# Substitutions in a helical minibinder against ClpS

The binder covers a surface of the bacterial ATP-dependent Clp protease adapter protein ClpS made up of one helix face, the end of a neighbouring helix, adjoining strands and an extended N-terminal segment. The binder itself has 63 residues, arranged as two helices joined by a loop.

Target sequence: MHDYKSEVDTRLVLPKMSKVVMLNDDYTTQDFVVSVLKDVFDKNTSEATNIMLEIHNNGRGICGIYTYDIAQTKANIAIQKSRQAGFPLRIIVEEE

Starting binder: SERERRIKRRIRELIRERMRLLARFRAIGARGMGSGNMDEMIKILRVAEKVDAETFRLVAMLA

Predicted complex (target, then binder):
């Protein structure tokens, strides 16, 4: 996590928000995608299933919106979980 | 005003807590990314999200 803004003067600058975007691929299973959305991104089963279907149908879906440091960290954890499970899941962070 | 001073004091407390959470997160991450460590790092992130939300709410009250 990165927070040098909060050390300098948070009264002047609010952190910008970022969205975490999960990308479709042909190898990561739907069940695994749902599990990551629930475990890392705090979605309930209905929300996770809807996002998983969005990823499948449109090529990408938004996992959540957070401050940049939290978004990047959640993306990195999700990528590590994916690699440990044997999947090539791609997750990116886009500034909002 | 006294209200503004209380709000600013609370914001400073939240900033200190955010710094402590970051330090704890980094310490766990330095030990490696085993499943137990990842679970603990996720818990710290959830707390950090709540701290940030409260900080934003209080900053908005000063606007």
């Amino acid at each position: 996590m990165h927070d040098y803004k909060s050390e300098v003067d948070t009264r002047l600058v609010l952190p910008k928000m970022s969205k975490v975007v999960m990308l479709n691929d042909d190898y990561t299973t739907q069940d695994f995608v749902v599990s990551v959305l629930k475990d890392v991104f705090d979605k309930n089963t209905s929300e996770a299933t809807n996002i998983m279907l969005e990823i499948h149908n449109n090529g990408r879906g938004i996992c959540g919106i957070y401050t940049y440091d939290i978004a990047q960290t959640k993306a990195n954890i999700a990528i590590q979980k994916s690699r440990q499970a044997g999947f090539p899941l791609r997750i990116i962070v886009e500034e909002e | 005003s006294e209200r503004e001073r209380r709000i600013k004091r609370r914001i400073r407390e939240l900033i200190r807590e955010r710094m402590r959470l970051l330090a704890r997160f980094r310490a766990i991450g330095a030990r490696g990314m085993g499943s137990g460590n990842m679970d603990e790092m996720i818990k710290i992130l959830r707390v950090a999200e709540k701290v940030d939300a409260e900080t934003f709410r209080l900053v908005a009250m000063l606007a």

All structures and binding changes described here are computational predictions, not experimental observations. Each mutant is made from, and compared with, the current lead, which is initially the starting binder.

## Mutant 1: M38F

Met38, in the binder's second helix, rests against target Lys81. With phenylalanine in its place, predicted binding is essentially unchanged, and the substitution is not kept. The ring also reaches target Ile77, Gln80 and Gln84. Elsewhere, the binder gains contacts with target Val40 and Ile77 but loses those with Met1, so gains and losses may cancel.

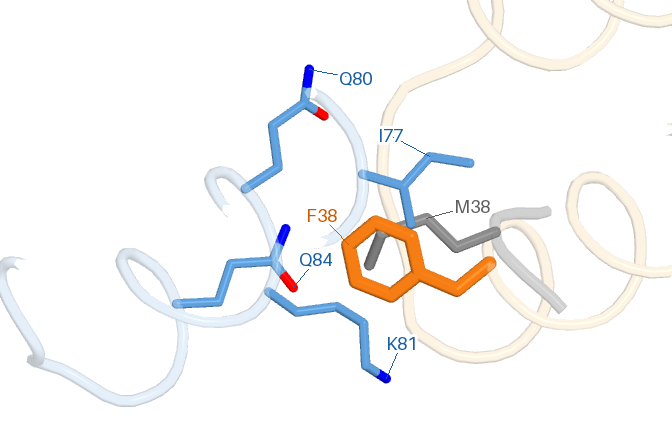
M38F, with the old side chain in gray, the new one in orange, and target Ile77, Gln80, Lys81 and Gln84 in blue. The close-ups each come from a single predicted structure, whose polar contacts are dashed; the text goes by what most predictions agree on, which may be fewer bonds.

## Mutant 2: A48E

Glutamate replaces Ala48, a second-helix residue that only grazes target Met1 and Ile70. The mutant scores below the current lead and is set aside. Its binding position cannot be modelled reliably, but a long, charged side chain plausibly fits poorly beside the nonpolar Ile70.

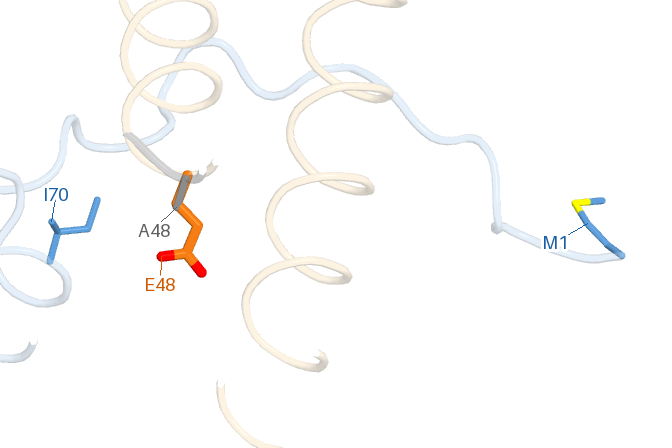
The A48E site with target Met1 and Ile70.

## Mutant 3: R46K/D52I

Both substitutions lie in the second helix. Arg46 forms a salt bridge with target Asp42 and a hydrogen bond to the backbone of target Asp39, while Asp52 sits near the like charge of target Asp69. The predicted effect is negative, and neither is retained. No dependable complex emerges. Any relief of repulsion may be outweighed by losing arginine's hydrogen-bonding geometry or by placing isoleucine at a polar site; the two contributions cannot be separated.

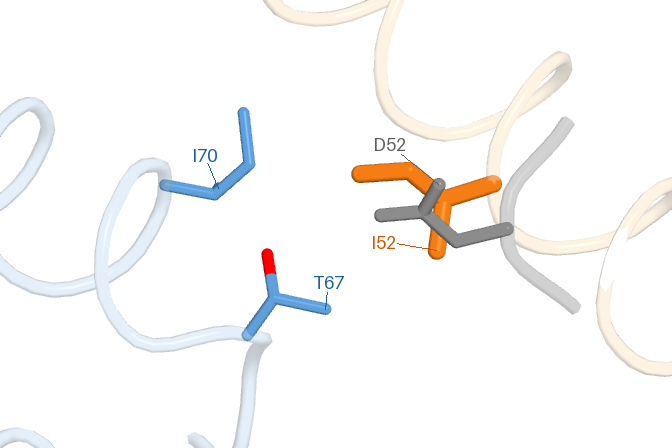
The D52I site with target Thr67 and Ile70.

## Mutant 4: R18K

Arg18, in the first helix, pairs with target Asp69 and is exchanged for lysine. Predicted binding is greatly improved, and this mutant becomes the current lead. Lys18 keeps the salt bridge and also lies against target Ile70. Binder Phe25 gains target Ile77, while contacts with target Met1 are lost. The slimmer side chain may suit a site that calls for both charge pairing and close nonpolar contact.

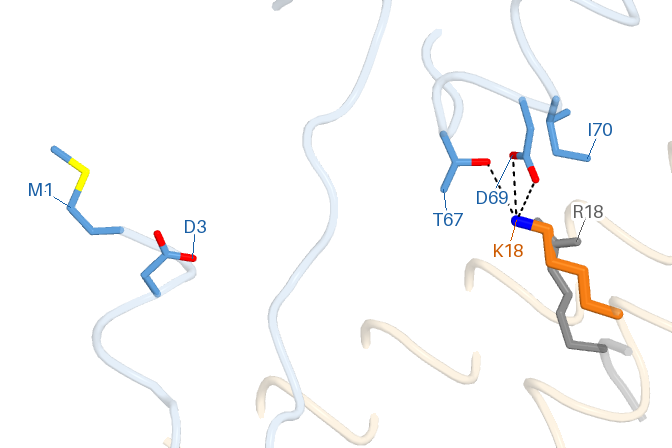
R18K with target Met1, Asp3, Thr67, Asp69 and Ile70.

## Mutant 5: I42L

Ile42, in the second helix, contacts target Val40 and Ile77. Changing it to leucine leaves predicted affinity about the same, so isoleucine stays. Leu42 meets the same partners, suggesting that either isomer serves in this setting. Nearby, binder Glu49 approaches the like-charged target Asp42, and binder Leu45 loses target Lys74.

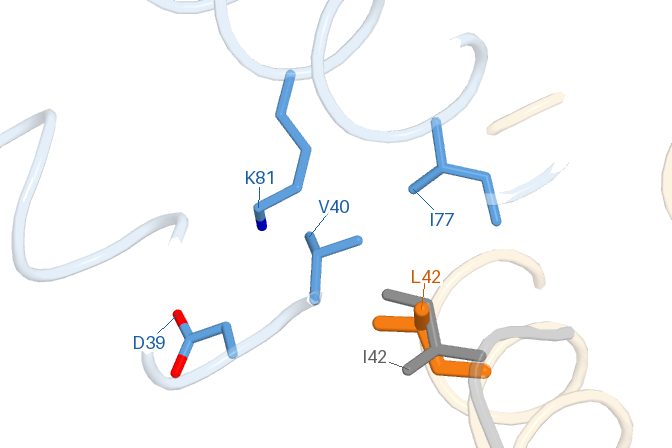
I42L with target Asp39, Val40, Ile77 and Lys81.

## Mutant 6: A63G

The binder's last residue, Ala63, has no persistent contact with the target and becomes glycine. The predicted effect is neutral, and the current lead stands. Gly63 is equally unengaged, which probably explains why the methyl group matters little.

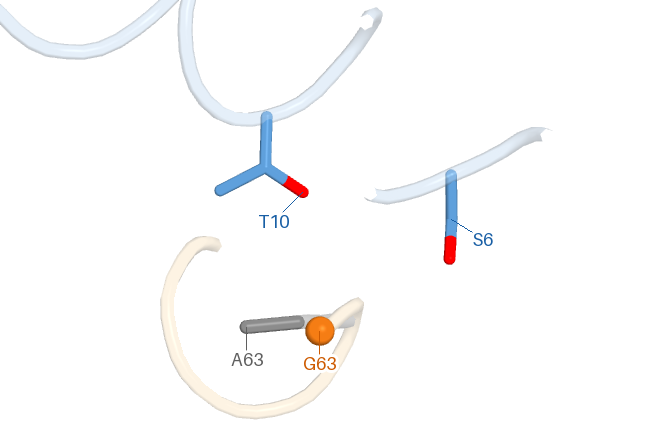
A63G, with the old binder superimposed on the new pose and target Ser6 and Thr10 drawn.

## Mutant 7: L22M

Methionine replaces Leu22, a first-helix residue in marginal contact with target Asp69 and Ile70. The mutant scores level with the current lead and is not adopted. Met22 merely brushes target Thr73, and binder Glu49 loses its packing against target Lys74. The longer side chain appears to find no firm seat in this background.

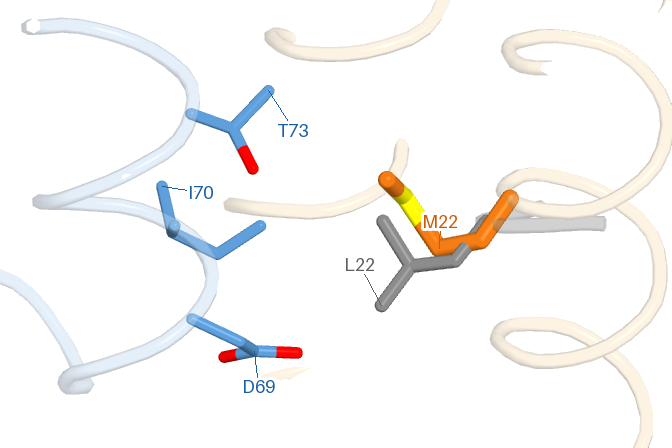
L22M with target Asp69, Ile70 and Thr73.

## Mutant 8: M33R

Met33, in the binder's connecting loop, lightly contacts target Ile77, Gln80 and Gln84. With arginine here, predicted binding is reduced, and methionine is kept. Arg33 stays loosely beside the glutamines but no longer reaches Ile77. A positive charge may be unwelcome near this partly nonpolar patch and target Lys81, although such faint contacts are weak evidence.

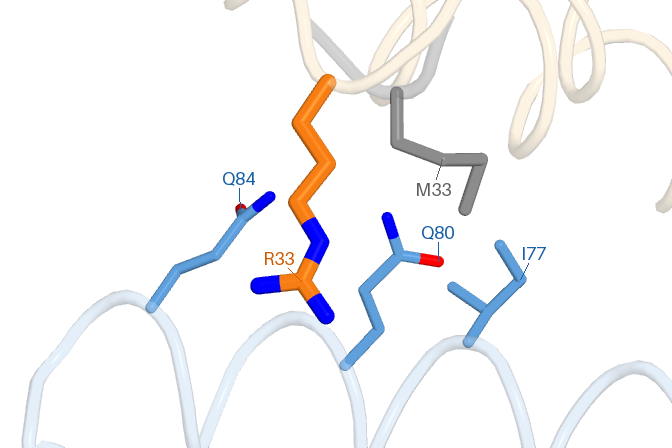
M33R with target Ile77, Gln80 and Gln84.

## Mutant 9: V59F

Val59, near the end of the second helix, sits against target Leu14 and is enlarged to phenylalanine. Predicted affinity is higher, making this the current lead. The ring spans target Leu12, Val13 and Leu14. In addition, binder Lys8 meets target Leu12, and binder Arg12 hydrogen-bonds to the backbone of target Thr10. Phenylalanine may help settle the target's N-terminal segment against both helices.

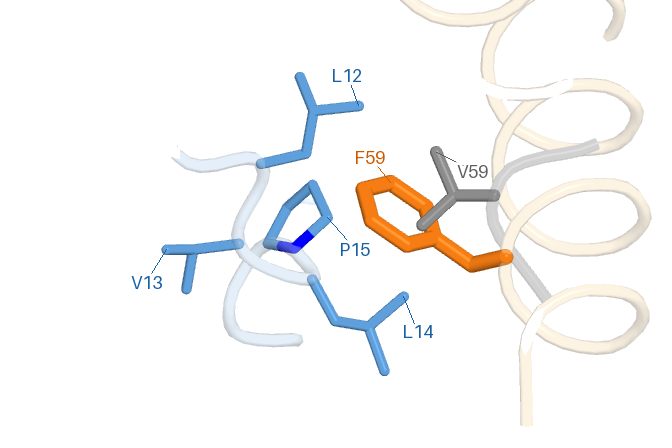
V59F with target Leu12, Val13, Leu14 and Pro15.

## Mutant 10: L22M

Leu22 still only skims target Asp69 and Ile70, and methionine is now tested there alongside binder Phe59. Predicted binding is unchanged, so leucine remains. Met22 makes glancing contact with target Ile70 and Thr73, apparently exchanging one loose fit for another.

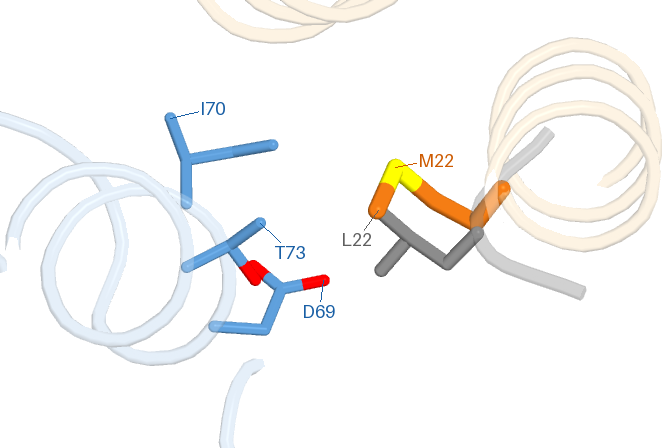
L22M beside target Asp69, Ile70 and Thr73.

## Mutant 11: I42L

In the current lead, Ile42 has only slight contact with target Asp39 and Val40. The leucine mutant is superior by the score and is carried forward. Leu42 seats against target Val40 and Ile77. Binder Glu49 gains target Ile70 while nearing the like-charged Asp42, and binder Arg12 loses its bond to target Thr10. Leucine seems to restore packing that isoleucine still had in mutant 5, which could explain the different outcomes.

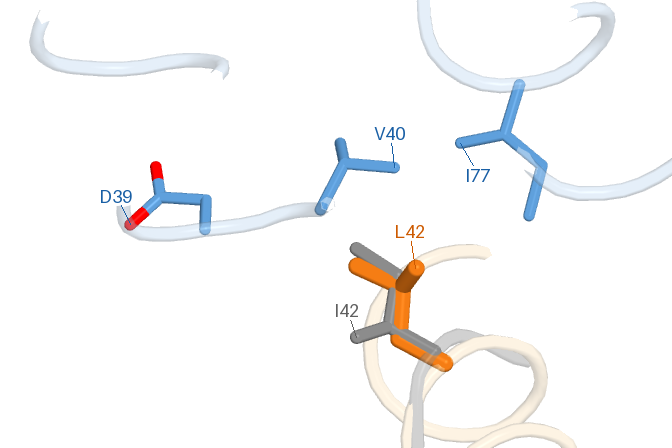
I42L with target Asp39, Val40 and Ile77.

## Mutant 12: L45F

Leu45, in the second helix, lies against target Thr73 and is changed to phenylalanine. Predicted affinity is far lower, and leucine is retained. The mutant cannot be placed on the target with confidence. Because this position faces the middle of the target helix, a rigid, bulky ring may keep the two surfaces from closing.

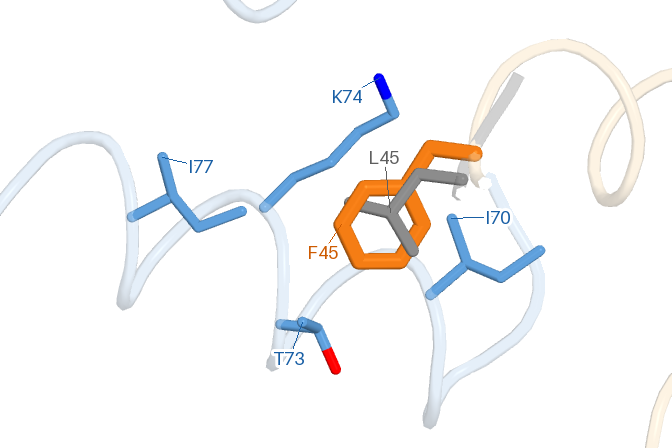
The L45F site with target Ile70, Thr73, Lys74 and Ile77.

## Mutant 13: M33Q

Loop residue Met33 now rests on target Gln80, and its backbone hydrogen-bonds to target Gln84. Glutamine here has no clear predicted effect and is not kept. Gln33 touches both partners only lightly, and binder Met38 loses target Lys81. These contacts seem to contribute little, so arginine's penalty here may reflect its charge or size more than the loss of methionine.

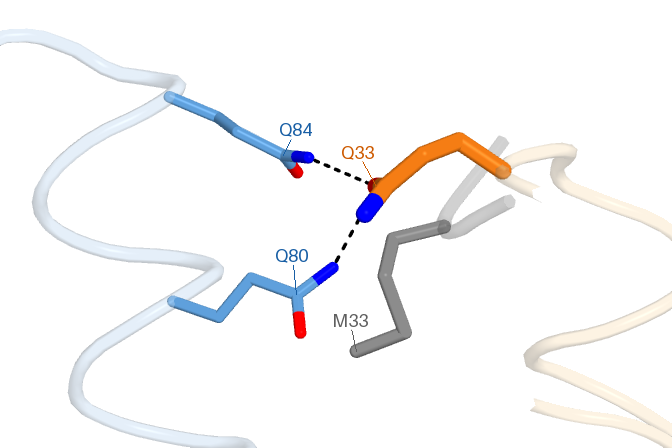
M33Q with target Gln80 and Gln84.

## Mutant 14: F59W

Tryptophan replaces Phe59, which covers target Leu12, Val13 and Leu14. The mutant is inferior by the score and is dropped. Trp59 keeps Val13 and Leu14 but loses Leu12, while binder Leu45 gains target Lys74. The larger ring may fit awkwardly against this stretch of the target.

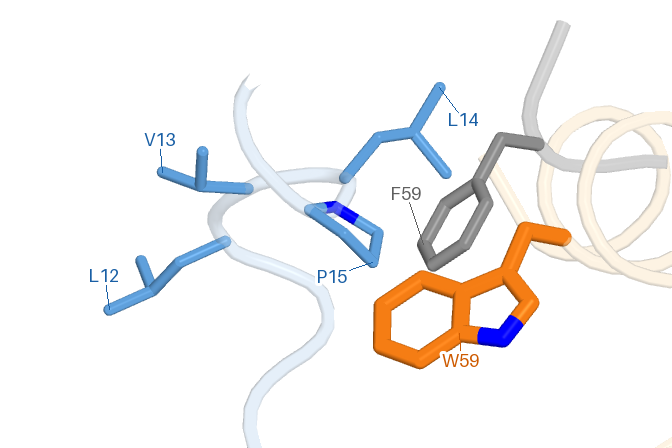
F59W with target Leu12, Val13, Leu14 and Pro15.

## Mutant 15: M19A/F25V

Two first-helix side chains shrink: Met19, which has no stable target contact, and Phe25, which lies across target Thr73 and Ile77. The double mutant scores above the current lead and replaces it. Ala19 remains unengaged, Val25 just reaches Thr73, and binder Met38 gains target Gln80. Less bulk might let the binder settle better, but the contacts do not clearly explain the gain, and neither substitution can be credited alone.

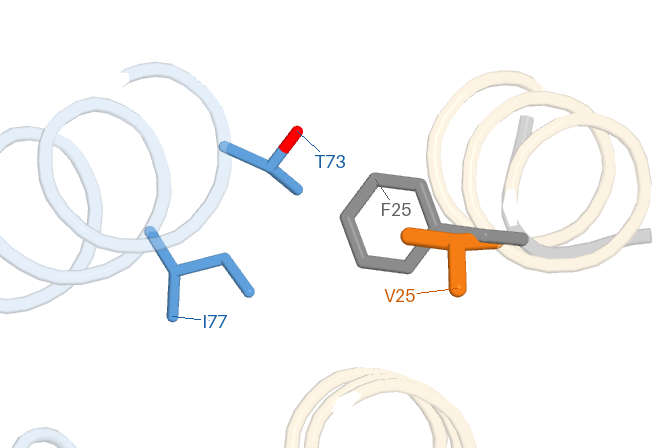
F25V with target Thr73 and Ile77.

## Mutant 16: F56R

Phe56, in the second helix, nestles among target Leu14, Pro15, Met17 and Thr67. With arginine substituted, predicted binding is about the same, and phenylalanine stays. Arg56 retains Leu14 and Met17 and hydrogen-bonds to the Pro15 backbone. Its aliphatic stem and polar tip may together compensate for the ring.

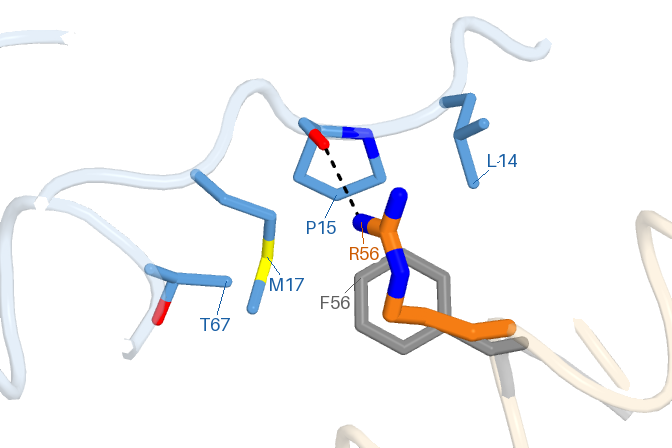
F56R with target Leu14, Pro15, Met17 and Thr67.

## Mutant 17: R12Q/F59D

Arg12, in the first helix, bonds to the backbone of target Thr10 and contacts target Leu12, while Phe59 lies along target Leu12 through Pro15. Replacing them with glutamine and aspartate leaves predicted affinity essentially unchanged, and the pair is not adopted. Gln12 has no lasting target contact, and Asp59 keeps only Leu14. The contacts do not explain this tolerance, which cautions against treating the ring as essential.

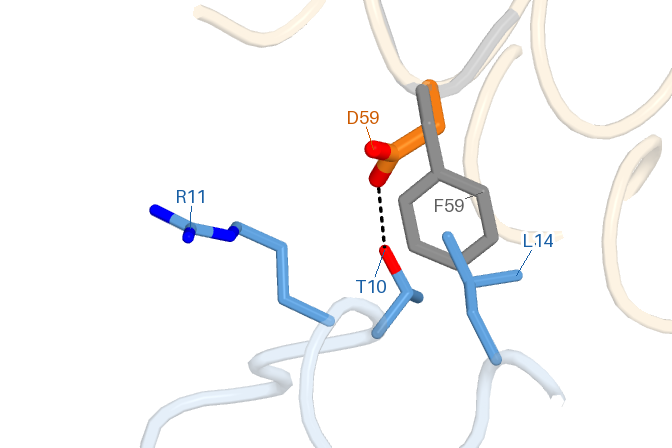
F59D, with the old binder superimposed on the new pose and target Thr10, Arg11 and Leu14 drawn.

## Mutant 18: L22M

Leu22 now sits against target Asp69, and methionine is introduced into a binder that also carries Ala19, Val25 and Leu42. The predicted effect is positive, and the substitution is kept. Met22 engages target Asp69 and Ile70, and binder Leu45 also gains Ile70. The intervening substitutions may allow the flexible side chain a fit that was unavailable in mutants 7 and 10.

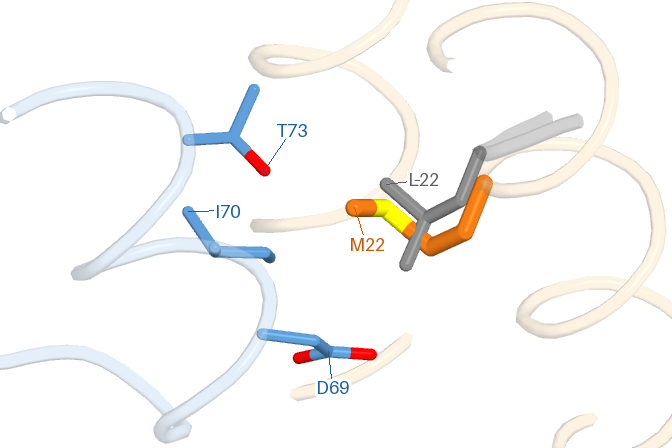
L22M shown with target Asp69, Ile70 and Thr73.

## R18K/M19A/L22M/F25V/I42L/V59F

Mutant 18 is the best design of the series. It scores far above the starting binder, and its interface is modelled with confidence.

Final binder: SERERRIKRRIRELIREKARLMARVRAIGARGMGSGNMDEMLKILRVAEKVDAETFRLFAMLA

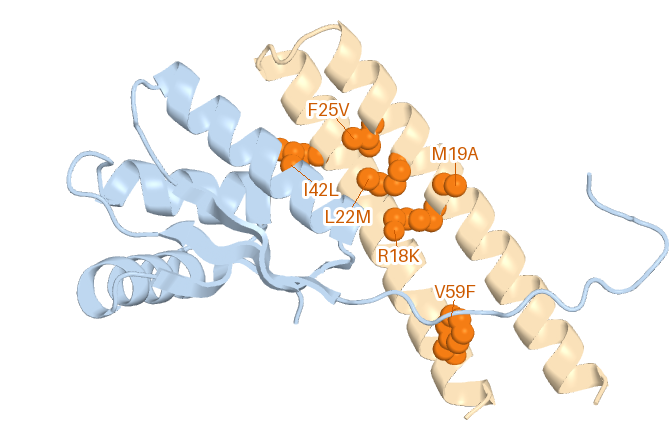
The whole final complex, with the target in pale blue, the binder in pale orange and side chains that differ from the start as orange spheres.

Around target Asp69 and Ile70, the predictions favor slender, flexible side chains. Binder Lys18, the source of the largest predicted gain, pairs with Asp69, lies against Ile70 and hydrogen-bonds to target Thr67. Binder Met22 adds packing there, but helps only in the background that includes Ala19, Val25 and Leu42.

Along the target helix, the predictions favor aliphatic residues of modest size: binder Leu42 against target Val40 and Ile77, Leu45 against target Ile70 and Thr73, and Ala48 against target Ile70. Binder Arg46 and Glu49 flank these with salt bridges to target Asp42 and Lys74, respectively, though neither is tested alone. At the target's N-terminal segment, binder position 59 scores better with phenylalanine than with valine or tryptophan, although aspartate is tolerated together with Gln12. Binder position 56 accepts phenylalanine or arginine, 38 methionine or phenylalanine, and 33 methionine or glutamine.

The predictions argue most strongly against phenylalanine at binder position 45, and also against glutamate at 48, arginine at 33, tryptophan at 59 and the R46K/D52I pair. Overall, they favor close fit over added bulk, with the best side chain at positions 22 and 42 depending on the rest of the binder.